Biochemist: The target is a YhcH/YjgK/YiaL family protein from Mammaliicoccus, possibly one domain of it. The binder is a nanobody. Both chains are numbered sequentially as shown, not by an antibody scheme.

Target: MIIDELKNIDLYKSVIPKEIYDDIKTNLNGTTNNEIIKNFIHYKTESEKPFEQHQKYIDLHIMIEGKEFIGMVGENSYIIEKAYEEQDDFSLGKPKNKDYLITPFNENQFVIFFQGEAHKVGWTNNDESNEVEKIVYKFE

Starting nanobody: EVQLVESGGGQVETGGSLRLSCQASGSIDSLENVAWFRQRPGKEREFVATIQIKDDTTTYGSSVKGRFTISRDNAKSTVYLQMNSLKPEDTAVYYCYANRHISNSWGQGTQVTVSS

Here is the predicted structure of the unmutated complex.
């Protein structure tokens, strides 16, 4: 997992495809052609969230407005509860124990979840619920 | 791949009302969220409203909050945008958007024109 301020994104060019990096720099709030998986995400944060895992795609999240908490656990410390569905690149589960990474994810930050990194997003972690606007890119 | 078709656009006077419809080619229950965006002349596309399919939780852009209402009808595979107290600044092409994990879809848009 990588988390940093969006202003520092240039330090991570080696792990971000050029077309996605360019879209972040010049077209963040715009639509894209069919070559880029780019989701526009709006929700309220919730007190209970499952962990999810991806096998095919890396997730790059950008917090446009609001904040949430992230939980993250490595693949070897993850228990699958809903089997992987290839068509959605998605499984659900829980950490094997309660010792997982917890971090706030604030406005003008980005996070990268690599394949196999089980993560929980949209989470209040005992804060009040708030509205979140995120942009999510997915790439291999 | 879900296809989305917007309808219900047109011309309306300031203070008027209009209801947009977004019909999905498949069941809405297979989606995570359905949203409306709009693009005003010379501006970037902006968020209007969204509905979370699992629990009908709604979120609105600040410029439309209190005036617009998003809803759905699963039997018709349709999401609605009820637009009340329309202003000239609401003149835009309105787009339906839906996503589920790695899949997303845009409609082709419907024109709304609010005359003074």
């Amino acid at each position: 997992m990588i988390i940093d301020e969006l202003k520092n994104i240039d330090l991570y060019k080696s792990v971000i495809p050029k077309e996605i990096y360019d879209d972040i720099k010049t077209n963040l709030n715009g639509t894209t052609n069919n070559e880029i998986i780019k989701n526009f995400i709006h929700y309220k944060t919730e007190s209970e969230k499952p962990f999810e895992q991806h096998q095919k795609y890396i997730d790059l999240h950008i917090m446009i407005e609001g904040k949430e908490f992230i939980g993250m656990v490595g693949e070897n410390s993850y228990i699958i509860e809903k089997a992987y569905e290839e068509q959605d690149d998605f499984s659900l589960g829980k950490p094997k124990n309660k010792d997982y990474l917890i971090t706030p994810f604030n406005e003008n930050q980005f996070v990268i979840f690599f394949q196999g990194e089980a993560h929980k997003v949209g989470w209040t972690n005992n804060d009040e619920s708030n509205e979140v606007e995120k942009i999510v890119y997915k790439f291999e | 791949e879900v296809q989305l078709v917007e309808s219900g656009g047109g011309q309306v006077e300031t203070g008027g009302s209009l209801r947009l419809s977004c019909q999905a080619s498949g069941s809405i229950d297979s989606l995570e969220n359905v949203a409306w965006f709009r693009q005003r002349p010379g501006k970037e596309r902006e968020f209007v409203a969204t509905i979370q399919i699992k629990d009908d939780t709604t979120t609105y852009g600040s410029s439309v909050k209190g005036r617009f209402t998003i809803s759905r009808d699963n039997a018709k595979s349709t999401v609605y945008l009820q637009m009340n107290s329309l202003k000239p600044e609401d003149t835009a092409v309105y787009y339906c958007y839906a996503n589920r994990h790695i899949s997303n879809s845009w409609g082709q848009g419907t024109q709304v024109t609010v005359s003074s």

Structural biologist: Every structure and every outcome discussed here is a computer prediction, not a measurement. The site centers on the target strand K38 to K44. Around it lie loop residues such as E46, Y57, D88 and F90, and strand residues E52, E131 and K138. It mixes greasy, acidic and basic patches. In the starting model, the binder's F37, F47 and W106 cover the central strand, its K54 and K65 pair with the target's E46 and E131, and CDR3 supplies most of the rest.

Biochemist: The first candidate carries T59H, Y97F and I102L. In the template, T59 rests against E131, Y97 covers F40 and hydrogen-bonds to its backbone, and I102 sits against Y57 and K138. How does it fare?

Structural biologist: Computed binding goes down sharply, and the template stays. The model finds no trustworthy placement, so there are no new contacts to read. Phenylalanine lacks tyrosine's hydroxyl, which may cost the bond to F40, but three mutations came together and none can be singled out.

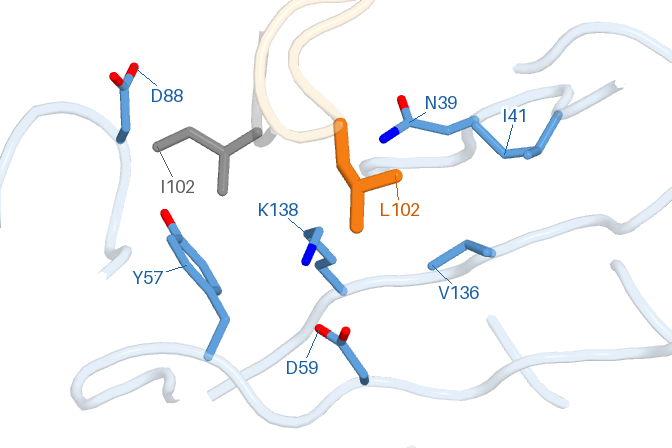
I102L laid onto the template's pose, with the old side chain gray, the new one orange and target residues including Y57, D88 and K138 blue. Here and below, any dashes link polar atoms that lie close in one sampled model; only those that persist from model to model count as bonds in the text.

Biochemist: Next, Q52I, Y97P and N104W on the same template. Q52 has only light contact with H42 and Y43, Y97 does the work just described, and N104 hydrogen-bonds to N39.

Structural biologist: This combination is predicted to be very harmful, again without a reliable pose. Proline has neither the ring nor the hydroxyl of tyrosine, a plausible part of the problem, though the mutations can't be separated. The template is unchanged.

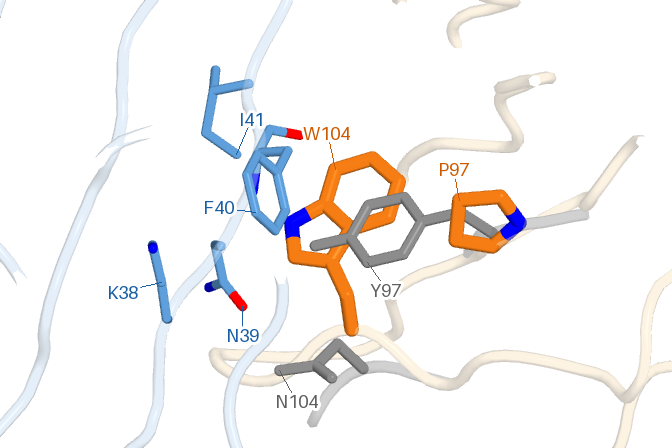
N104W and Y97P laid onto the template's pose, near K38, N39, F40 and I41 of the target.

Biochemist: Now I102W alone, replacing the isoleucine that lies against Y57 and K138.

Structural biologist: It is far inferior by the score, and the binder's placement is once more unreliable. With a single mutation the cause is clearer: tryptophan is much larger than isoleucine and is probably too bulky here. The template stays.

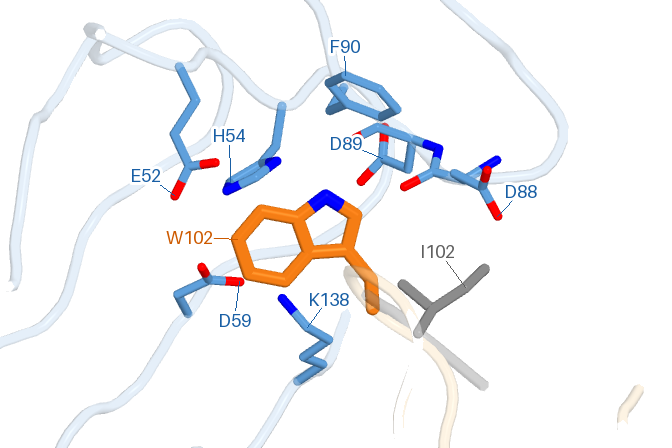
I102W in CDR3, with D88, F90 and K138 among the target residues drawn.

Biochemist: The next candidate combines T50S, T58A and I102L. T50 sits against H42, T58 grazes K44, and I102 is as before.

Structural biologist: Computed binding hardly moves, so the template is kept. S50 and A58 make only light contact with H42 and K44, while L102 still covers Y57 and K138 and adds D88 and D89. Leucine resembles isoleucine in size and greasiness, which likely explains why it is tolerated. That makes it an unlikely sole culprit in the first candidate.

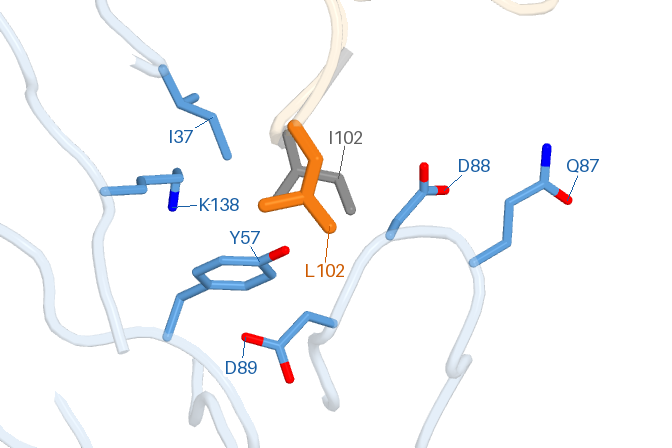
I102L in CDR3, beside Y57, D88, D89 and K138 of the target.

Biochemist: What about T58E with Y97I? T58 grazes K44; Y97 holds F40 by both its ring and its hydrogen bond.

Structural biologist: The pair is computed to be strongly unfavorable, and the template stands. The pose shifts: E58 finds no lasting partner, I97 only brushes F40, and F37 and T50 lose H42. Isoleucine can't replace tyrosine's hydrogen bond, a likely contributor, although T58E may share the blame.

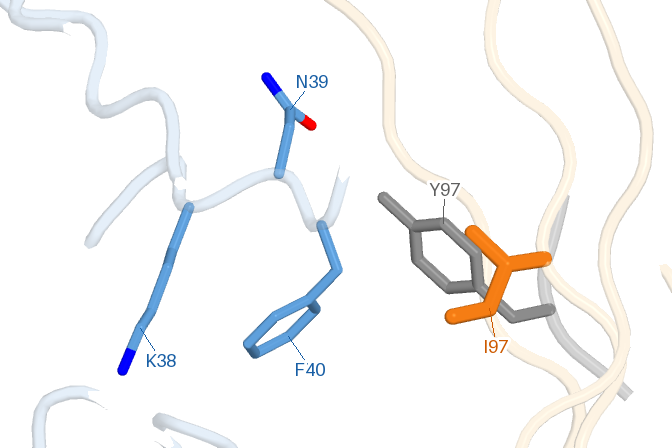
Y97I in CDR3, facing K38, N39 and F40 of the target.

Biochemist: Then S30R with N104S. S30 has no lasting contact, and N104 hydrogen-bonds to N39.

Structural biologist: The predicted effect is positive, and both mutations enter the template. The contacts don't explain it: R30 gains no lasting partner, and S104 merely grazes K38 and N39. Nor can the gain be assigned to either mutation.

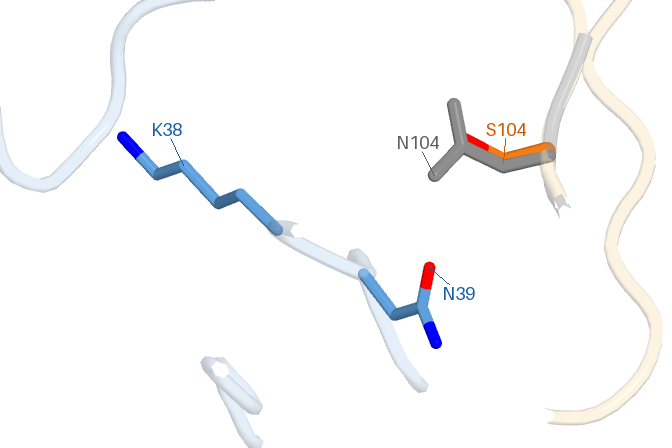
N104S in CDR3, near K38 and N39 of the target.

Biochemist: On that new template, H101R. The histidine lies against D88 and F90, and its backbone hydrogen-bonds to N39.

Structural biologist: It is predicted to be harmless, no more, so H101 remains. R101 keeps those contacts and adds a salt bridge with E52. An arginine facing an acid makes sense, but the score gives it no clear credit, perhaps because an exposed charge pair must give up water to form.

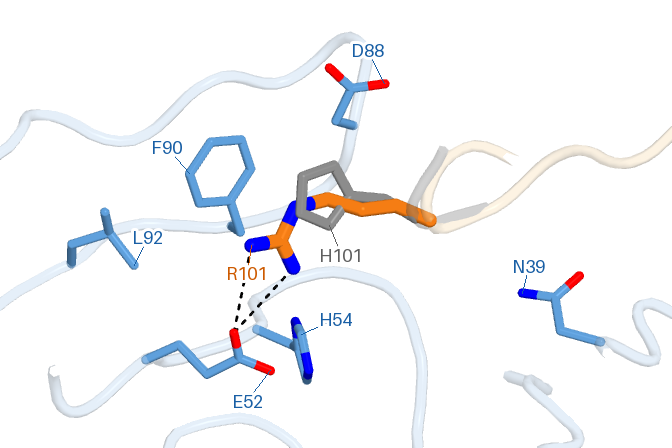
H101R in CDR3, with N39, E52, D88 and F90 of the target.

Biochemist: The same H101R now comes with D55N and T57S. D55 sits near E46, both negative, and T57 rests on K44.

Structural biologist: This trio is superior by the score, and all three mutations are carried forward. R101 again pairs with E52, N55 and S57 touch the target only lightly, and R30 now reaches E85 and D88. Removing a negative charge near E46 may help. H101R alone was neutral, so the gain belongs to the other two or to the combination.

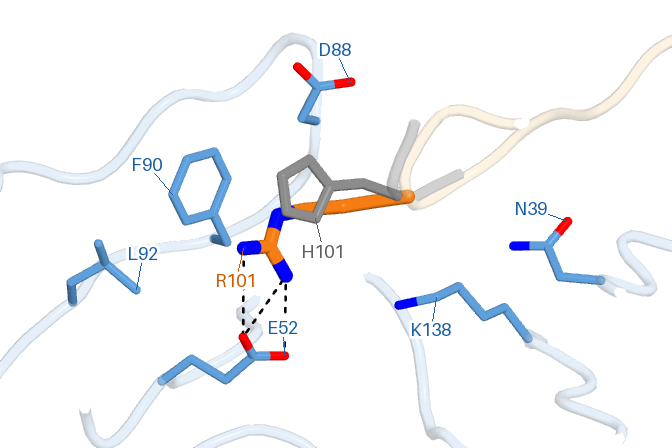
H101R in CDR3, with N39, E52, D88 and F90 among the target residues drawn.

Biochemist: Next is R30I, which removes the arginine now paired with E85 and D88.

Structural biologist: Computed binding stays about level, and R30 is retained. I30 makes no lasting contact, so both salt bridges vanish at little predicted cost. They are probably solvent-exposed and worth little here.

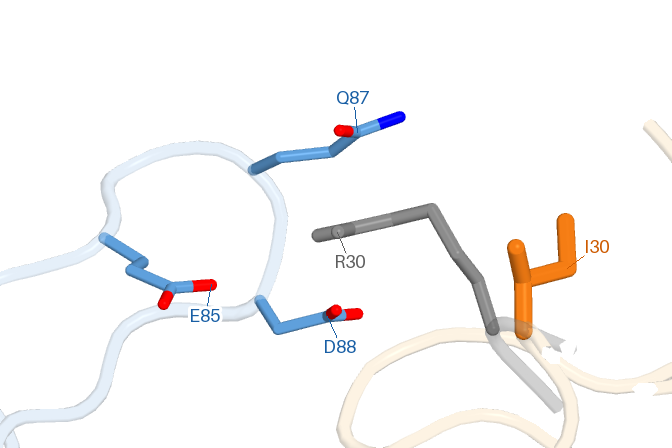
R30I in CDR1, near E85, Q87 and D88 of the target.

Biochemist: Now R101Y with S104T. R101 pairs with E52, lies on D88 and F90, and hydrogen-bonds to N39 through its backbone; S104 hydrogen-bonds to the backbone of K38.

Structural biologist: The predicted effect is strongly negative, so the template is unchanged. Y101 keeps everything but the E52 salt bridge, and T104 settles against N39. Losing that charge pair seems too small a reason, given that histidine and arginine scored alike at 101. The contacts leave the size of the drop unexplained.

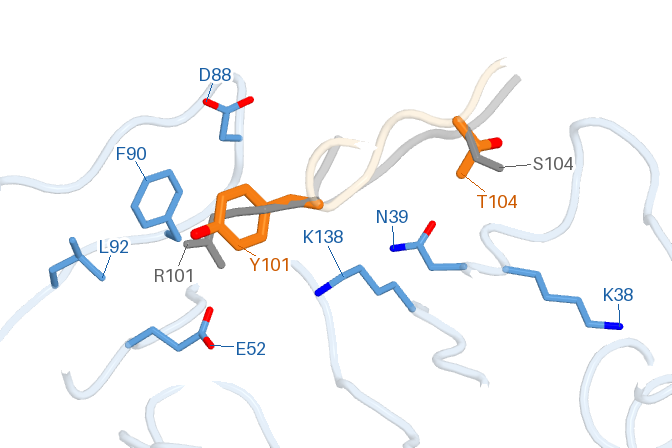
R101Y and S104T in CDR3, with K38, N39, E52, D88 and F90 among the target residues drawn.

Biochemist: N33Q comes next. N33 just grazes I41 and H42.

Structural biologist: It is computed to be favorable and joins the template. Q33 hydrogen-bonds to the backbone of F40, and nearby R30 bonds to Q87 while Q52 bonds to the backbone of H42. Glutamine's longer side chain may give it the extra reach, but how much that one bond matters is unclear.

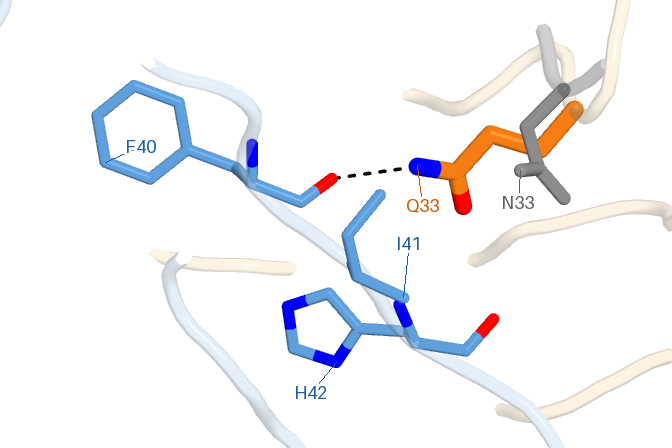
N33Q in CDR1, facing F40, I41 and H42 of the target.

Biochemist: K54R, then. K54 forms a salt bridge with E46 while sitting near K49, another positive charge.

Structural biologist: There is no real change by the score, and K54 stays. R54 keeps both the attraction to E46 and the repulsion from K49, as expected when one positive charge replaces another.

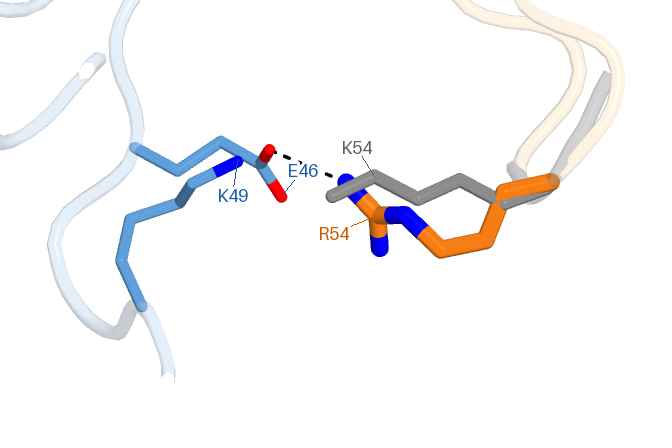
K54R in CDR2, between E46 and K49 of the target.

Biochemist: And S57H, where the serine only skims K44?

Structural biologist: That one is inferior by the score, and S57 is kept. H57 skims E46 instead, while K54 loses its salt bridge with E46, and Q52 and T58 lose hydrogen bonds. The bulkier ring probably disturbs its neighbors.

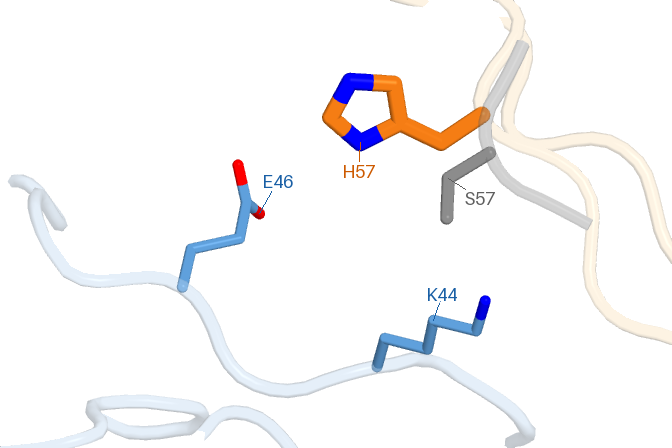
S57H in CDR2, near K44 and E46 of the target.

Biochemist: Q33S revisits CDR1, replacing the glutamine bonded to the backbone of F40.

Structural biologist: Computed binding is essentially unchanged, so Q33 stays. S33 is too short to keep a lasting contact, yet S104 picks up a hydrogen bond to N39. The F40 bond therefore looks dispensable, and can't by itself account for the benefit of N33Q.

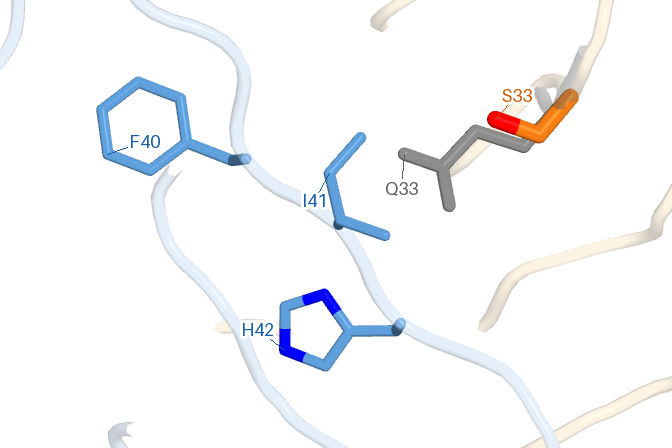
Q33S in CDR1, facing F40, I41 and H42 of the target.

Biochemist: Next, R100E with S103N. R100 pairs with D88 and hydrogen-bonds to N39 through its backbone; S103 lightly touches I37 and N39.

Structural biologist: The pair is predicted to be harmless, without earning a place in the template. E100 loses both contacts, as a negative charge opposite D88 would suggest, and N103 behaves like S103. New contacts from I102 to I37 and N39, and from S104 to N39, may compensate.

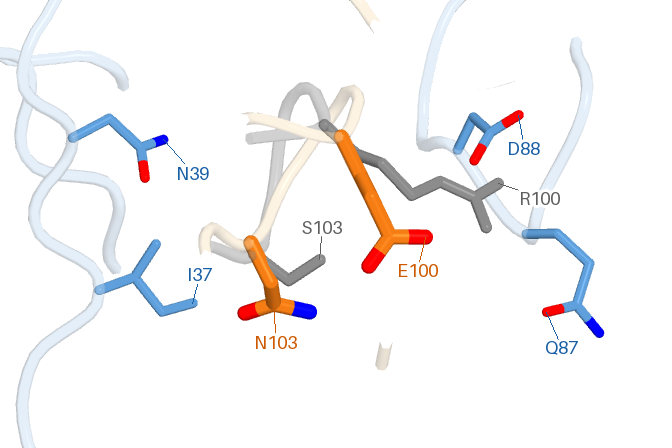
R100E and S103N in CDR3, near I37, N39, Q87 and D88 of the target.

Biochemist: R100N tests that position alone, with the same D88 and N39 contacts at stake.

Structural biologist: Again the score barely shifts, and R100 remains. N100 makes no lasting contact, but I102 and S104 gain hydrogen bonds to N39. The salt bridge with D88 seems replaceable.

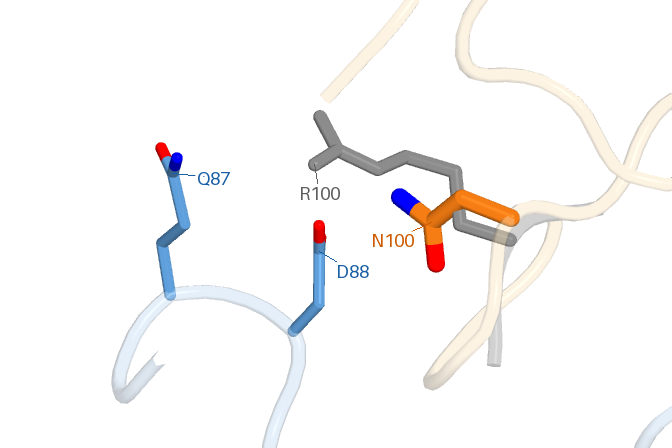
R100N in CDR3, near Q87 and D88 of the target.

Biochemist: Now N99H, R100Y and S104M together. N99 lies against N39, R100 is as before, and S104 grazes K38 and N39.

Structural biologist: Computed binding falls steeply, and the template holds. Yet H99 covers N39 and I41, Y100 lies on D88, and M104 reaches I37 and K38. More contact does not mean a better score, and these contacts don't reveal the cause. Losing R100 alone is an unlikely one, since asparagine was tolerated there.

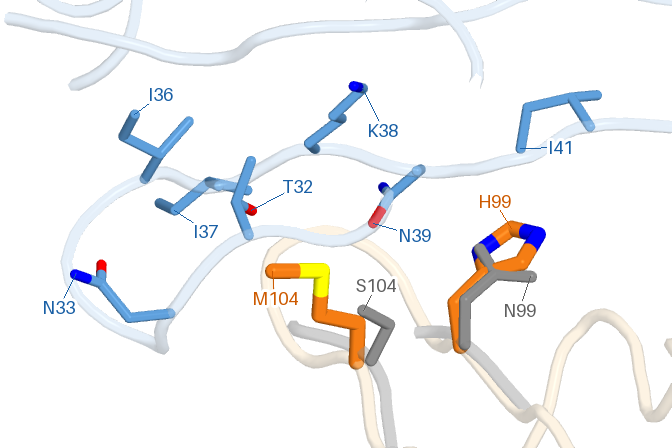
S104M and N99H in CDR3, with I37, K38, N39 and I41 among the target residues drawn.

Biochemist: Finally, Y97L, by itself. Y97 still covers F40 and bonds to its backbone.

Structural biologist: It is predicted to be harmful, and Y97 stays. L97 only brushes F40, and though N99 gains a bond to that backbone, R100 and R101 lose theirs to N39. Leucine is greasy but has no ring or hydroxyl, which probably explains the loss.

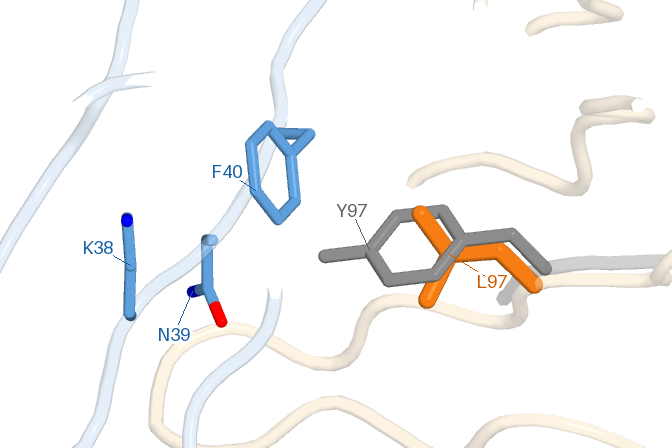
Y97L in CDR3, facing K38, N39 and F40 of the target.

Biochemist: With the series complete, which design stands best?

Structural biologist: The template, carrying S30R, N33Q, D55N, T57S, H101R and N104S. It is computed to be far superior to the start, with a confident predicted interface.

Final design: EVQLVESGGGQVETGGSLRLSCQASGSIDRLEQVAWFRQRPGKEREFVATIQIKNDSTTYGSSVKGRFTISRDNAKSTVYLQMNSLKPEDTAVYYCYANRRISSSWGQGTQVTVSS

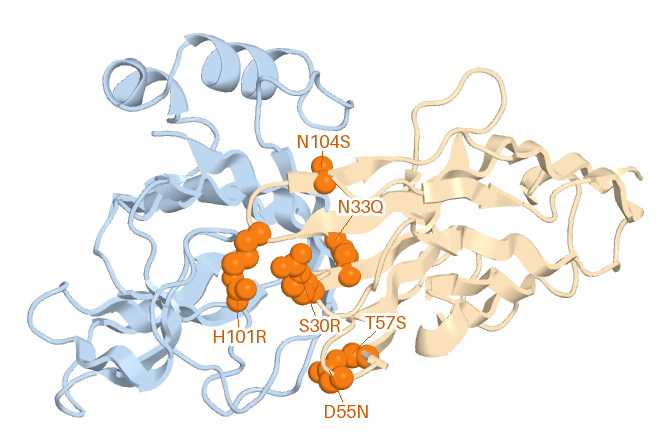
The whole final complex, target pale blue and binder pale orange, with side chains that differ from the start shown as orange spheres.

Biochemist: So what does this target want from a binder?

Structural biologist: The predictions favor tyrosine at 97, against F40. Leucine alone fares worse there, and phenylalanine, proline and isoleucine all appear in losing combinations. Position 102 favors a mid-sized greasy residue near Y57 and K138: isoleucine or leucine, not tryptophan. Position 54 accepts either lysine or arginine opposite E46. At 57, small serine is preferred to histidine, and a neutral residue at 55 may ease repulsion from E46, though D55N was never tested alone.

Position 33 favors glutamine over asparagine, but serine scores like glutamine. Positions 30 and 100 are forgiving, so their salt bridges are not essential. At 101, histidine and arginine both work; tyrosine is suspect, but was tried only alongside S104T. Serine suits 104 in the best design, while threonine, methionine and tryptophan appear there only in losing combinations. F37, F47, K65 and W106 contact the target throughout the final model but were never varied, so their importance is inferred. Above all, the predictions favor keeping the grip on the central strand and avoiding bulk added merely to gain contacts.